Client: The target is a DUF5655 domain-containing protein from Corynebacterium.

Target sequence: MHPTEEDLAGFFGTHDTERHLYDVFAGRTLAGFPGTRVKVHRTQISFYHPRLFAAVWLPVRAVRGRPEAYVVVTFMLDRQLDSPRIVESVEPRPGRWTHHVLVSTPQEIDDELLGWVEQARQLADHG

Starting binder: MSEVERIARKVAEELLKEIEDGEDYGFYGIEQLYRFFSKYGVDVERVREYYKVAMEIAEELAKQ

The predicted pose of the binder on its target:
């Protein structure tokens, strides 16, 4: 199941760069993980297989030192990653670590990021 | 009810509308959470404090 163009246009508005980044990310994620369900919420676009494993969202405010246009890719693992790409991680429950990665170019949607997202999808499958 | 609890309850109810039952509320980063709290006058530096209370409330509400 995929979001409608109406849903995506409503979420991204005039943020065309961010929309393109989302399209690249979603395209690769959906090609790799058939049966993934995607839903556009007010504040994020969520990916399920069958449970929530990843999300894409827009920056809410300017943050010093960050790119002018980017999206945030969020995914949850059962461990904390040690990578300079992780701008924030939180442990909302013991053994569950949410990670946030900035994506400002299509090239950053690479095998490393997609590998982390695949691990998150596998965690969501098995529970 | 404290001001933290009052605001956290409002945000908890908003979060429950954003996510499906049984989902992990911890997906949100501080900046994303700031979107929920800033309209109630909560500074970004205090968002994590408020969110901690909001998560507890949201979990209780989800059990009902």
């Amino acid at each position: 199941m995929h979001p409608t163009e109406e849903d995506l246009a409503g979420f991204f508005g005039t943020h065309d760069t961010e929309r393109h980044l989302y399209d690249v990310f979603a395209g690769r994620t959906l090609a790799g993980f058939p049966g993934t369900r995607v839903k556009v919420h007010r504040t994020q676009i969520s990916f399920y297989h069958p449970r929530l494993f990843a999300a894409v969202w827009l920056p809410v405010r300017a943050v010093r030192g960050r790119p002018e246009a980017y999206v945030v890719v969020t995914f949850m693992l059962d461990r904390q990653l040690d990578s300079p790409r992780i701008v924030e991680s939180v442990e909302p429950r013991p053994g569950r670590w949410t990670h946030h990665v900035l994506v400002s170019t299509p090239q950053e949607i690479d095998d490393e990021l997609l590998g982390w997202v695949e691990q998150a999808r596998q965690l969501a499958d098995h529970g | 009810m404290s001001e933290v609890e009052r605001i956290a309850r409002k945000v908890a109810e908003e979060l429950l509308k954003e996510i499906e039952d049984g989902e992990d509320y911890g997906f949100y980063g501080i900046e994303q959470l700031y979107r929920f709290f800033s309209k109630y006058g909560v500074d970004v530096e205090r968002v994590r404090e408020y969110y901690k209370v909001a998560m507890e409330i949201a979990e209780e509400l989800a059990k009902q």

Consultant: Every structure and outcome here is computed, not measured.

Client: Does changing the binder's glutamate 20 to tyrosine and glycine 29 to arginine make the association less stable?

Consultant: Yes, far less stable by prediction, with no reliable pose. Glu20 normally forms salt bridges with the target's Arg37 and Lys39, which tyrosine cannot, and arginine may crowd Gly29's spot beside the target's Glu88 and His100. The starting design remains the parent, the one to beat.

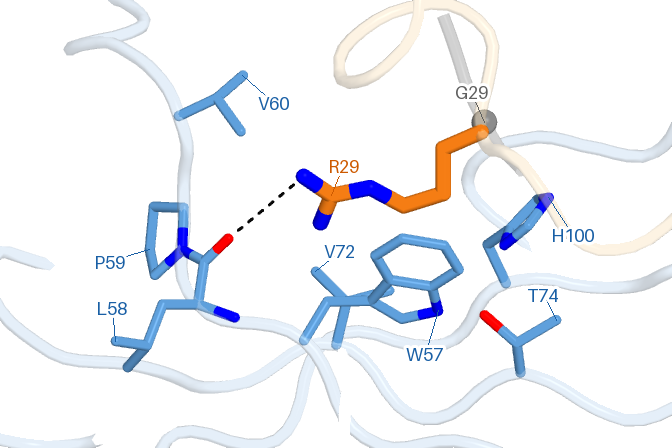
Glycine 29 to arginine near Trp57 and His100, with the old side chain gray, the new orange and target residues blue. Each close-up shows one of several predicted models, with close polar atoms joined by dashes; some don't hold up in repeat predictions, and the text doesn't count them.

Client: I'm considering glutamate 18 to valine with phenylalanine 27 to lysine. Worth it?

Consultant: Probably not; predicted binding falls sharply, and the binder's placement becomes uncertain. Valine cannot keep Glu18's salt bridge to the target's Arg42. Lysine probably also suits Phe27's site poorly, since the target's Leu52, Phe53, Ala54 and Met76 make it largely hydrophobic.

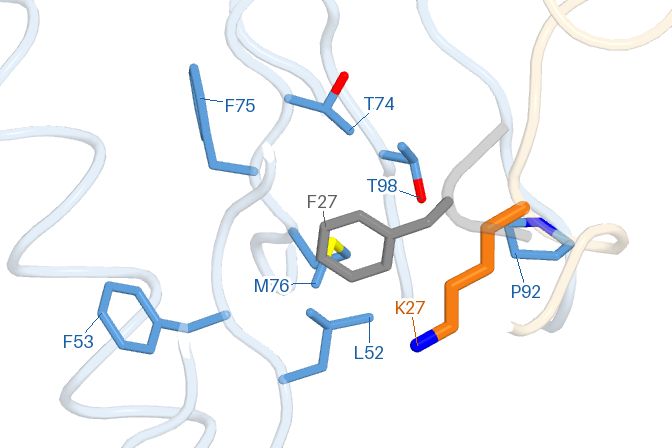
Phenylalanine 27 to lysine, by target Leu52, Phe53 and Met76.

Client: With tyrosine 28 to histidine and glutamate 31 to valine, does it bind less well than the parent?

Consultant: Yes, much less well in the prediction, and no convincing complex emerges. In the parent, Tyr28 rests on the target's Gln44, while Glu31 lies against its Trp57 and pairs with its Arg66. Losing ring size or charge could be responsible.

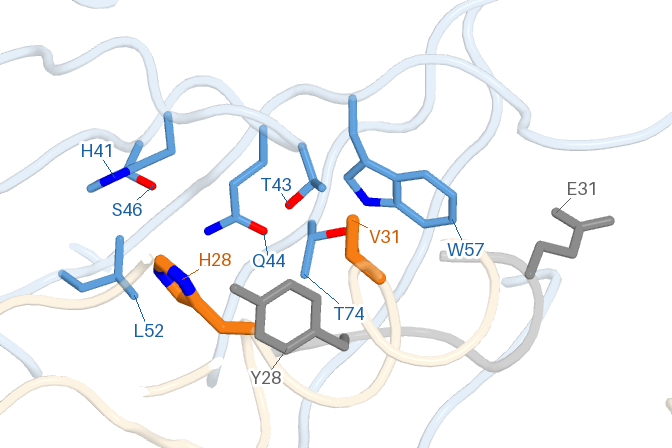
Tyrosine 28 to histidine and glutamate 31 to valine, overlaid on the parent's pose near target Gln44 and Trp57.

Client: Do isoleucine 30 to histidine and arginine 35 to tyrosine destabilize the association?

Consultant: No, it is predicted to become more stable. His30 keeps the backbone hydrogen bond to the target's Glu88 and adds a side-chain bond that isoleucine cannot make. Tyr35 still touches the target's Thr43, but drops arginine's contacts with its Val60 and Leu58. The added bond may help, though neither change is isolated. This becomes the parent.

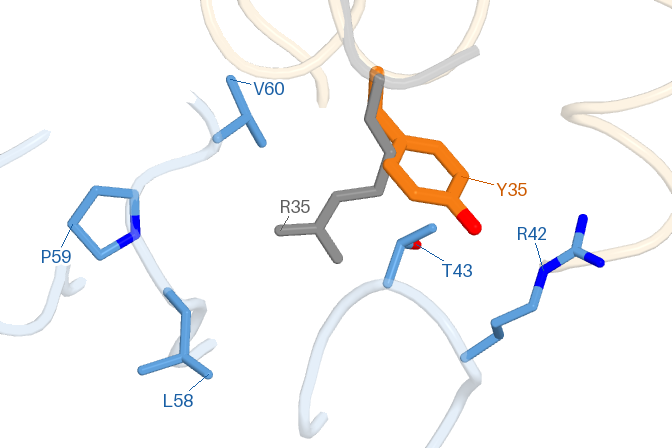
Arginine 35 to tyrosine, by target Thr43, Leu58 and Val60.

Client: Are glutamate 14 to aspartate and lysine 17 to glutamate worthwhile?

Consultant: Probably, yes; a gain in binding is predicted, and both carry forward. Neither first-helix position steadily touches the target before or after, so direct contacts don't explain it. Elsewhere, the binder's Tyr28 gains contact with the target's Trp57.

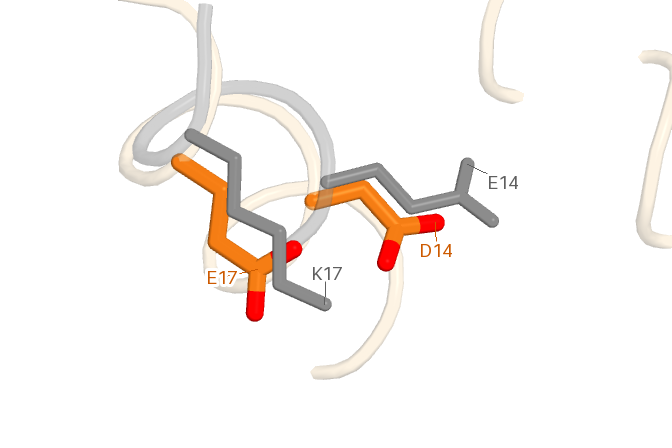
Glutamate 14 to aspartate and lysine 17 to glutamate, with no target residue close enough to draw.

Client: Does the design with tyrosine 25 to leucine and glutamine 32 to arginine bind less well?

Consultant: Yes, modelled binding is far weaker. Leu25 loses tyrosine's light touch on the target's Pro92 and Arg93. Arg32 keeps glutamine's contact with the target's Trp57 but leaves its His100 to hydrogen-bond with Thr43 and Gln44. The binder shifts, so those bonds may come at the expense of overall fit.

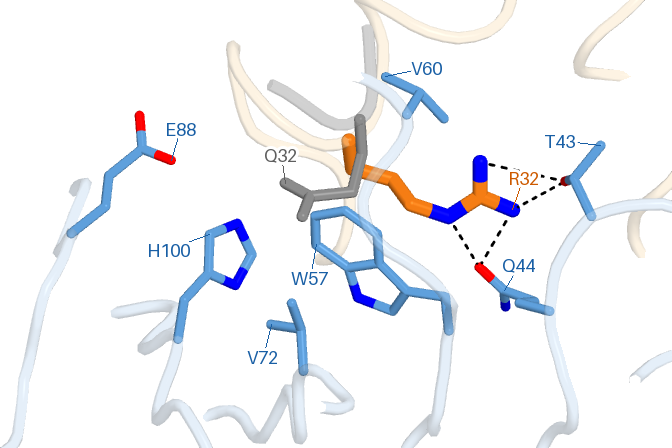
Glutamine 32 to arginine, among target Thr43, Gln44, Trp57 and His100.

Client: Is the complex less stable with tyrosine 35 to methionine and arginine 48 to serine?

Consultant: No, computed stability improves, making this the parent. Position 35 moves from the target's Thr43 to its Val60, a plausible partner for flexible, nonpolar methionine. The binder's position 48 has no steady contact either way. Meanwhile, its Glu20 trades both salt bridges for a hydrogen bond to the target's His41, so the credit is uncertain.

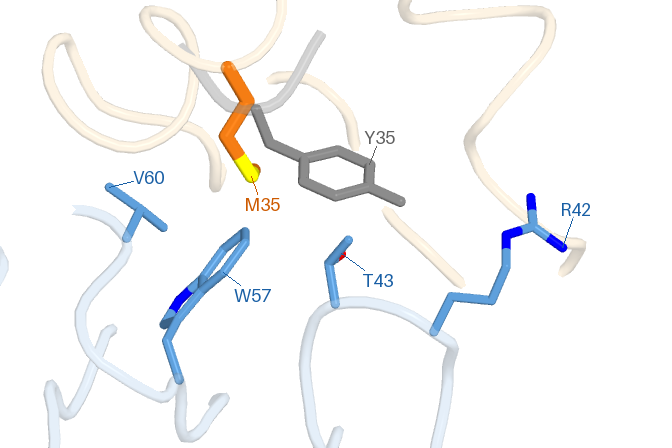
Tyrosine 35 to methionine, by target Thr43 and Val60.

Client: Would isoleucine 19 to phenylalanine with glycine 29 to lysine pay off?

Consultant: Probably not; expected binding drops steeply, and no pose is trustworthy. Ile19 has no steady target contact, whereas Gly29's backbone hydrogen-bonds to the target's His100. As with arginine, I suspect a long side chain cannot fit there, though both replacements come with another change.

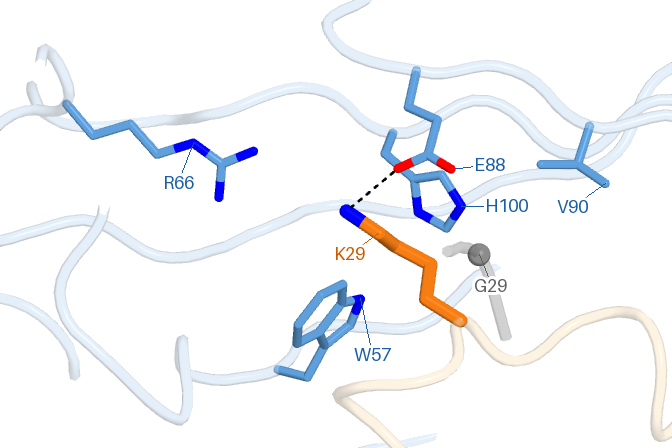
Glycine 29 to lysine, near target Glu88 and His100.

Client: Do glycine 22 to glutamate and tyrosine 51 to alanine leave binding below the parent's?

Consultant: Yes, far below, the prediction says. Alanine loses Tyr51's packing against the target's Val90, Glu91 and Pro92, presumably for lack of reach. The binder repositions, and residue 22's backbone bond switches from the target's Tyr48 to its Arg93.

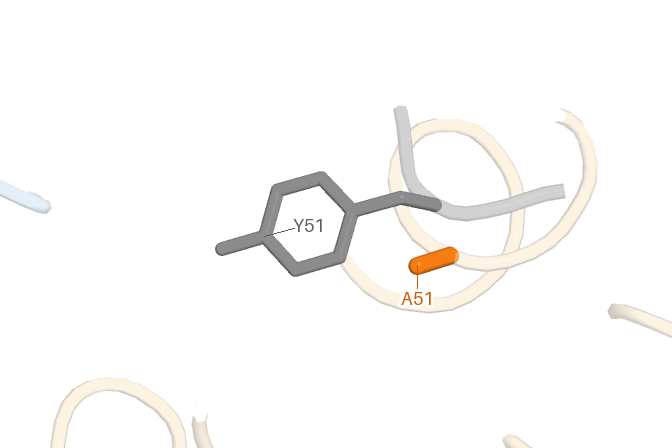
Tyrosine 51 to alanine, with the old binder overlaid on the new pose and no target residue close enough to draw.

Client: Does stability suffer with phenylalanine 27 to tyrosine and histidine 30 to proline?

Consultant: No, predicted stability is about the same, so the parent stays. Tyr27 keeps most of the ring's packing and hydrogen-bonds to the target's backbone at Phe53 and Ala54. Pro30 still touches the target's Glu88 and Val90 but cannot donate histidine's hydrogen bonds. Gains and losses may cancel.

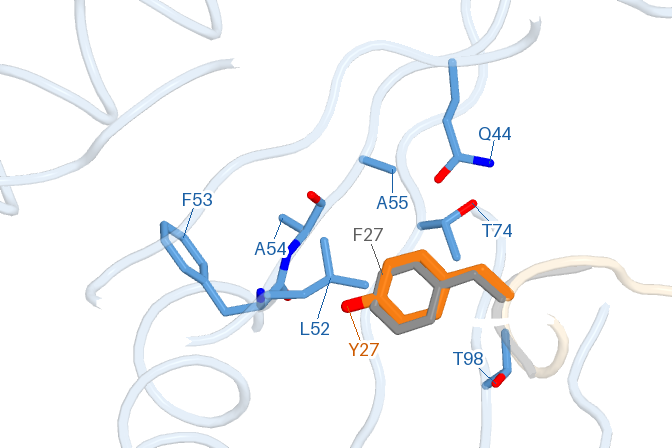
Phenylalanine 27 to tyrosine, by target Leu52, Phe53 and Ala54.

Client: How about phenylalanine 27 to isoleucine with tyrosine 28 to arginine?

Consultant: Probably not worthwhile; a large loss of binding is predicted. Ile27 no longer reaches the target's Phe53, Ala55 or Met76. Arg28 keeps the hydrogen bond to the target's Thr43 but leaves its Trp57 for Gln44. Both positions seem to favor a broad aromatic ring.

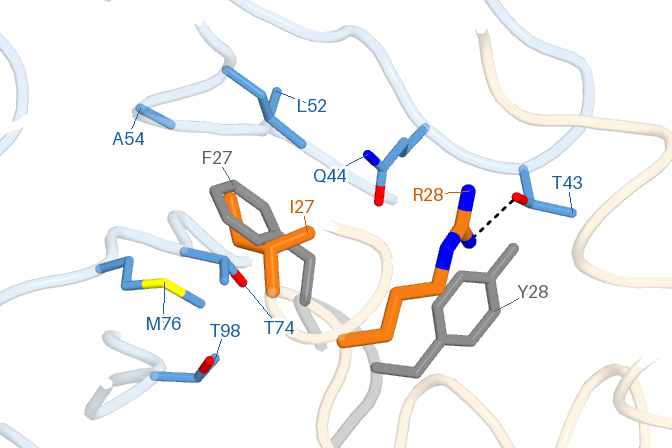
Phenylalanine 27 to isoleucine and tyrosine 28 to arginine, near target Thr43, Gln44, Leu52 and Met76.

Client: Is binding poorer with isoleucine 19 to lysine and tyrosine 51 to phenylalanine?

Consultant: Yes, much poorer as modelled. Lys19 only grazes the target's Gln44 and Leu52. Phe51 retains a ring yet loses tyrosine's contacts with the target's Val90 to Pro92. The hydroxyl may matter, or Lys19 may disturb the binder's loop.

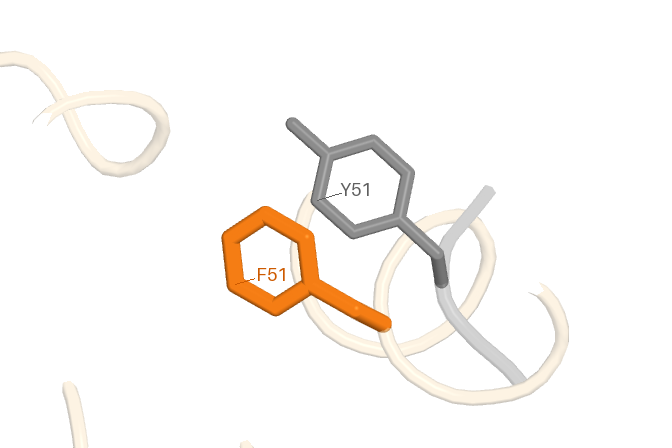
Tyrosine 51 to phenylalanine, with the old binder overlaid on the new pose and no target residue close enough to draw.

Client: Do tyrosine 25 to glutamate and methionine 55 to tryptophan loosen the association?

Consultant: Yes, greatly, according to the prediction. Tyr25's packing on the target's Arg93 and Met55's on its Pro92 both disappear. Glutamate forms no steady salt bridge instead, suggesting that opposite charge cannot simply replace a ring lying against arginine.

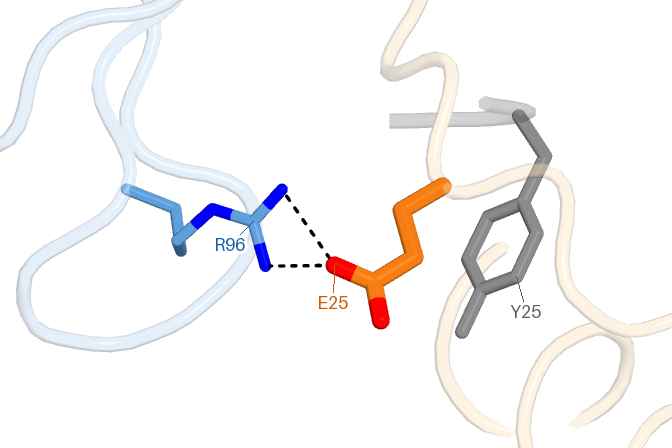
Tyrosine 25 to glutamate near target Arg96, with the old binder overlaid on the new pose.

Client: Is glutamate 20 to arginine with phenylalanine 27 to tyrosine worth making?

Consultant: Not for binding; little difference is expected. Arg20 loses contact with the target's His41, while Tyr27 preserves the ring's packing and adds a bond to the target's Phe53 backbone. Tyrosine again looks acceptable there.

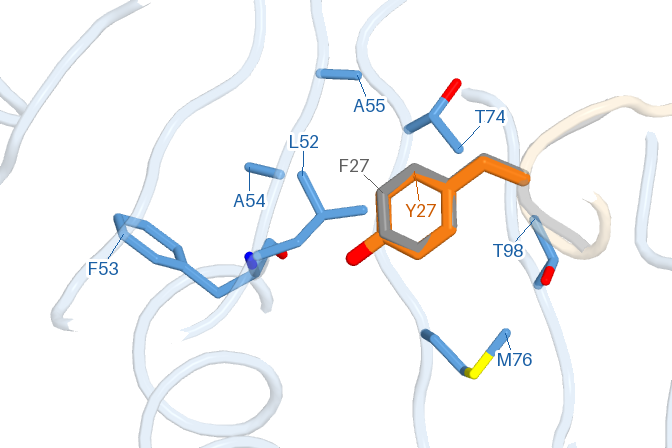
Phenylalanine 27 to tyrosine, among target Phe53, Ala55, Thr74 and Met76.

Client: With glutamate 18 to lysine and valine 44 to proline, does it bind less well?

Consultant: No, about as well, by prediction. Lys18 gives up the salt bridge and only brushes the target's Arg42, while Pro44 touches the target's Arg61 as valine does. That salt bridge appears dispensable.

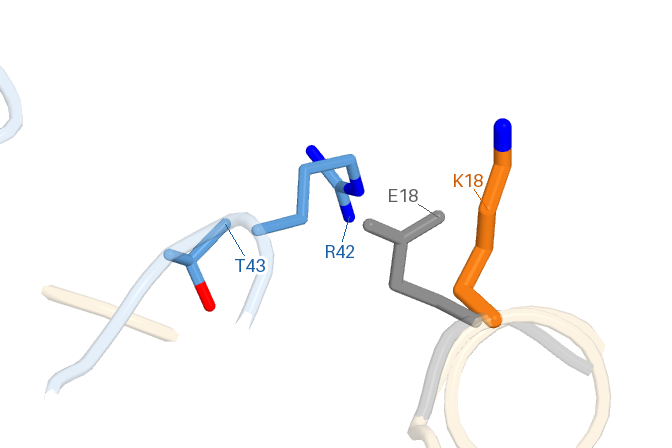
Glutamate 18 to lysine, by target Arg42 and Thr43.

Client: Do glutamate 20 to aspartate and methionine 55 to tryptophan reduce stability?

Consultant: Yes, computed stability falls a long way. Asp20 leaves the target's His41 for salt bridges with its Arg37 and Lys39, and Trp55 touches its Val90 as well as Pro92. However, the binder's Gly22 and Gly29 lose their backbone bonds to the target. Tryptophan features in both large losses involving position 55, so its bulk is a suspect.

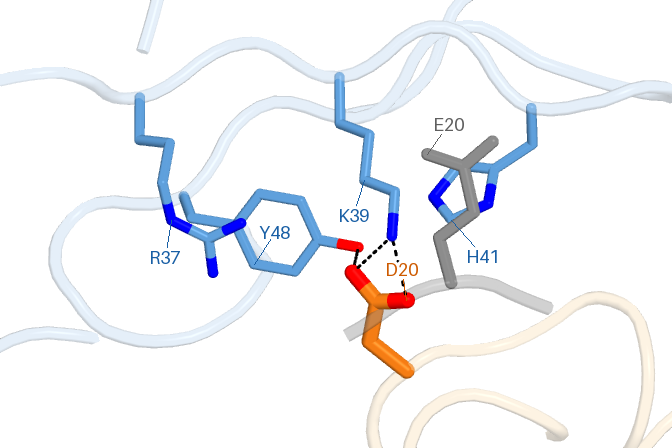
Glutamate 20 to aspartate near target Arg37, Lys39 and His41, with the old binder overlaid on the new pose.

Client: Should I try glycine 26 to serine with methionine 35 to isoleucine?

Consultant: Probably not; binding is predicted to fall. Ser26 keeps the backbone bond to the target's Thr98 and touches its Pro92. Ile35 adds the target's Thr43 and Trp57 to the Val60 contact. Yet the binder's Glu20 leaves the target's His41, and Gly22 loses its backbone bond, so the added bulk may displace the loop.

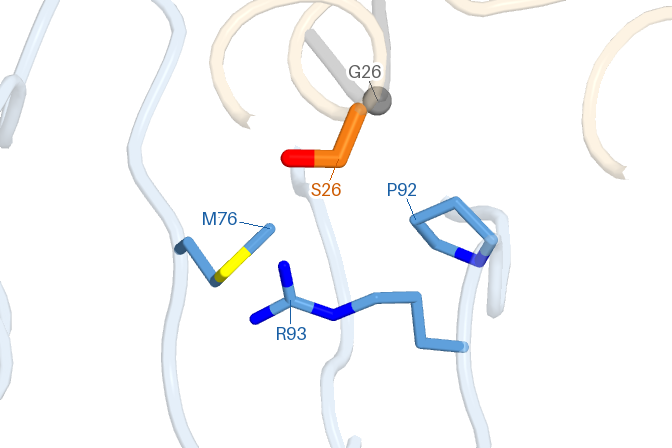
Glycine 26 to serine, by target Met76, Pro92 and Arg93.

Client: Does the design with glutamate 17 to histidine and glutamate 20 to isoleucine bind less well?

Consultant: No, predicted binding is about level. Position 17 still has no steady target contact, and Ile20 rests on the target's His41 without glutamate's hydrogen bond. Position 20 apparently needs no negative charge.

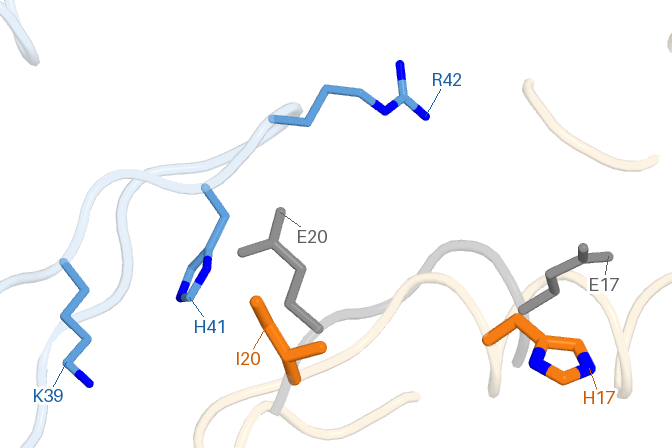
Glutamate 17 to histidine and glutamate 20 to isoleucine, near target Lys39, His41 and Arg42.

Client: Which design comes out best?

Consultant: The current parent, predicted to bind far better than the start, with a confidently modelled interface. It carries glutamate 14 to aspartate, lysine 17 to glutamate, isoleucine 30 to histidine, arginine 35 to methionine and arginine 48 to serine.

Its sequence: MSEVERIARKVAEDLLEEIEDGEDYGFYGHEQLYMFFSKYGVDVERVSEYYKVAMEIAEELAKQ

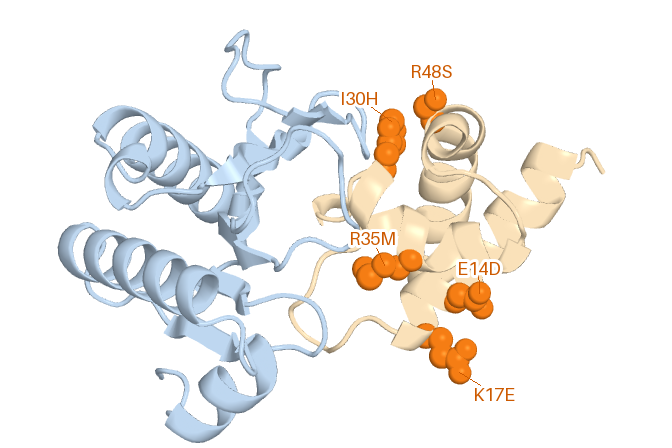
The whole final complex, with the target pale blue, the binder pale orange and changed side chains as orange spheres.

Client: What does this target want from a binder?

Consultant: The predictions favor a close-fitting loop, with phenylalanine or tyrosine at 27 against the target's hydrophobic strand surface, Tyr28 on its Trp57, and glycines at 22, 26 and 29 making backbone bonds. In the second helix they favor His30 at the target's Glu88, Glu31 at its Arg66, Gln32 at its Trp57 and Met35 at its Val60. The binder's Tyr25, Tyr51 and Met55 cover the target's Val90 to Arg93 stretch. Charge at binder positions 18 and 20 looks negotiable.

They disfavor long side chains at 29, nonaromatic ones at 27, arginine at 32, tryptophan at 55, and replacing the tyrosines at 25, 28 or 51. Because the changes come in pairs, each preference remains an inference.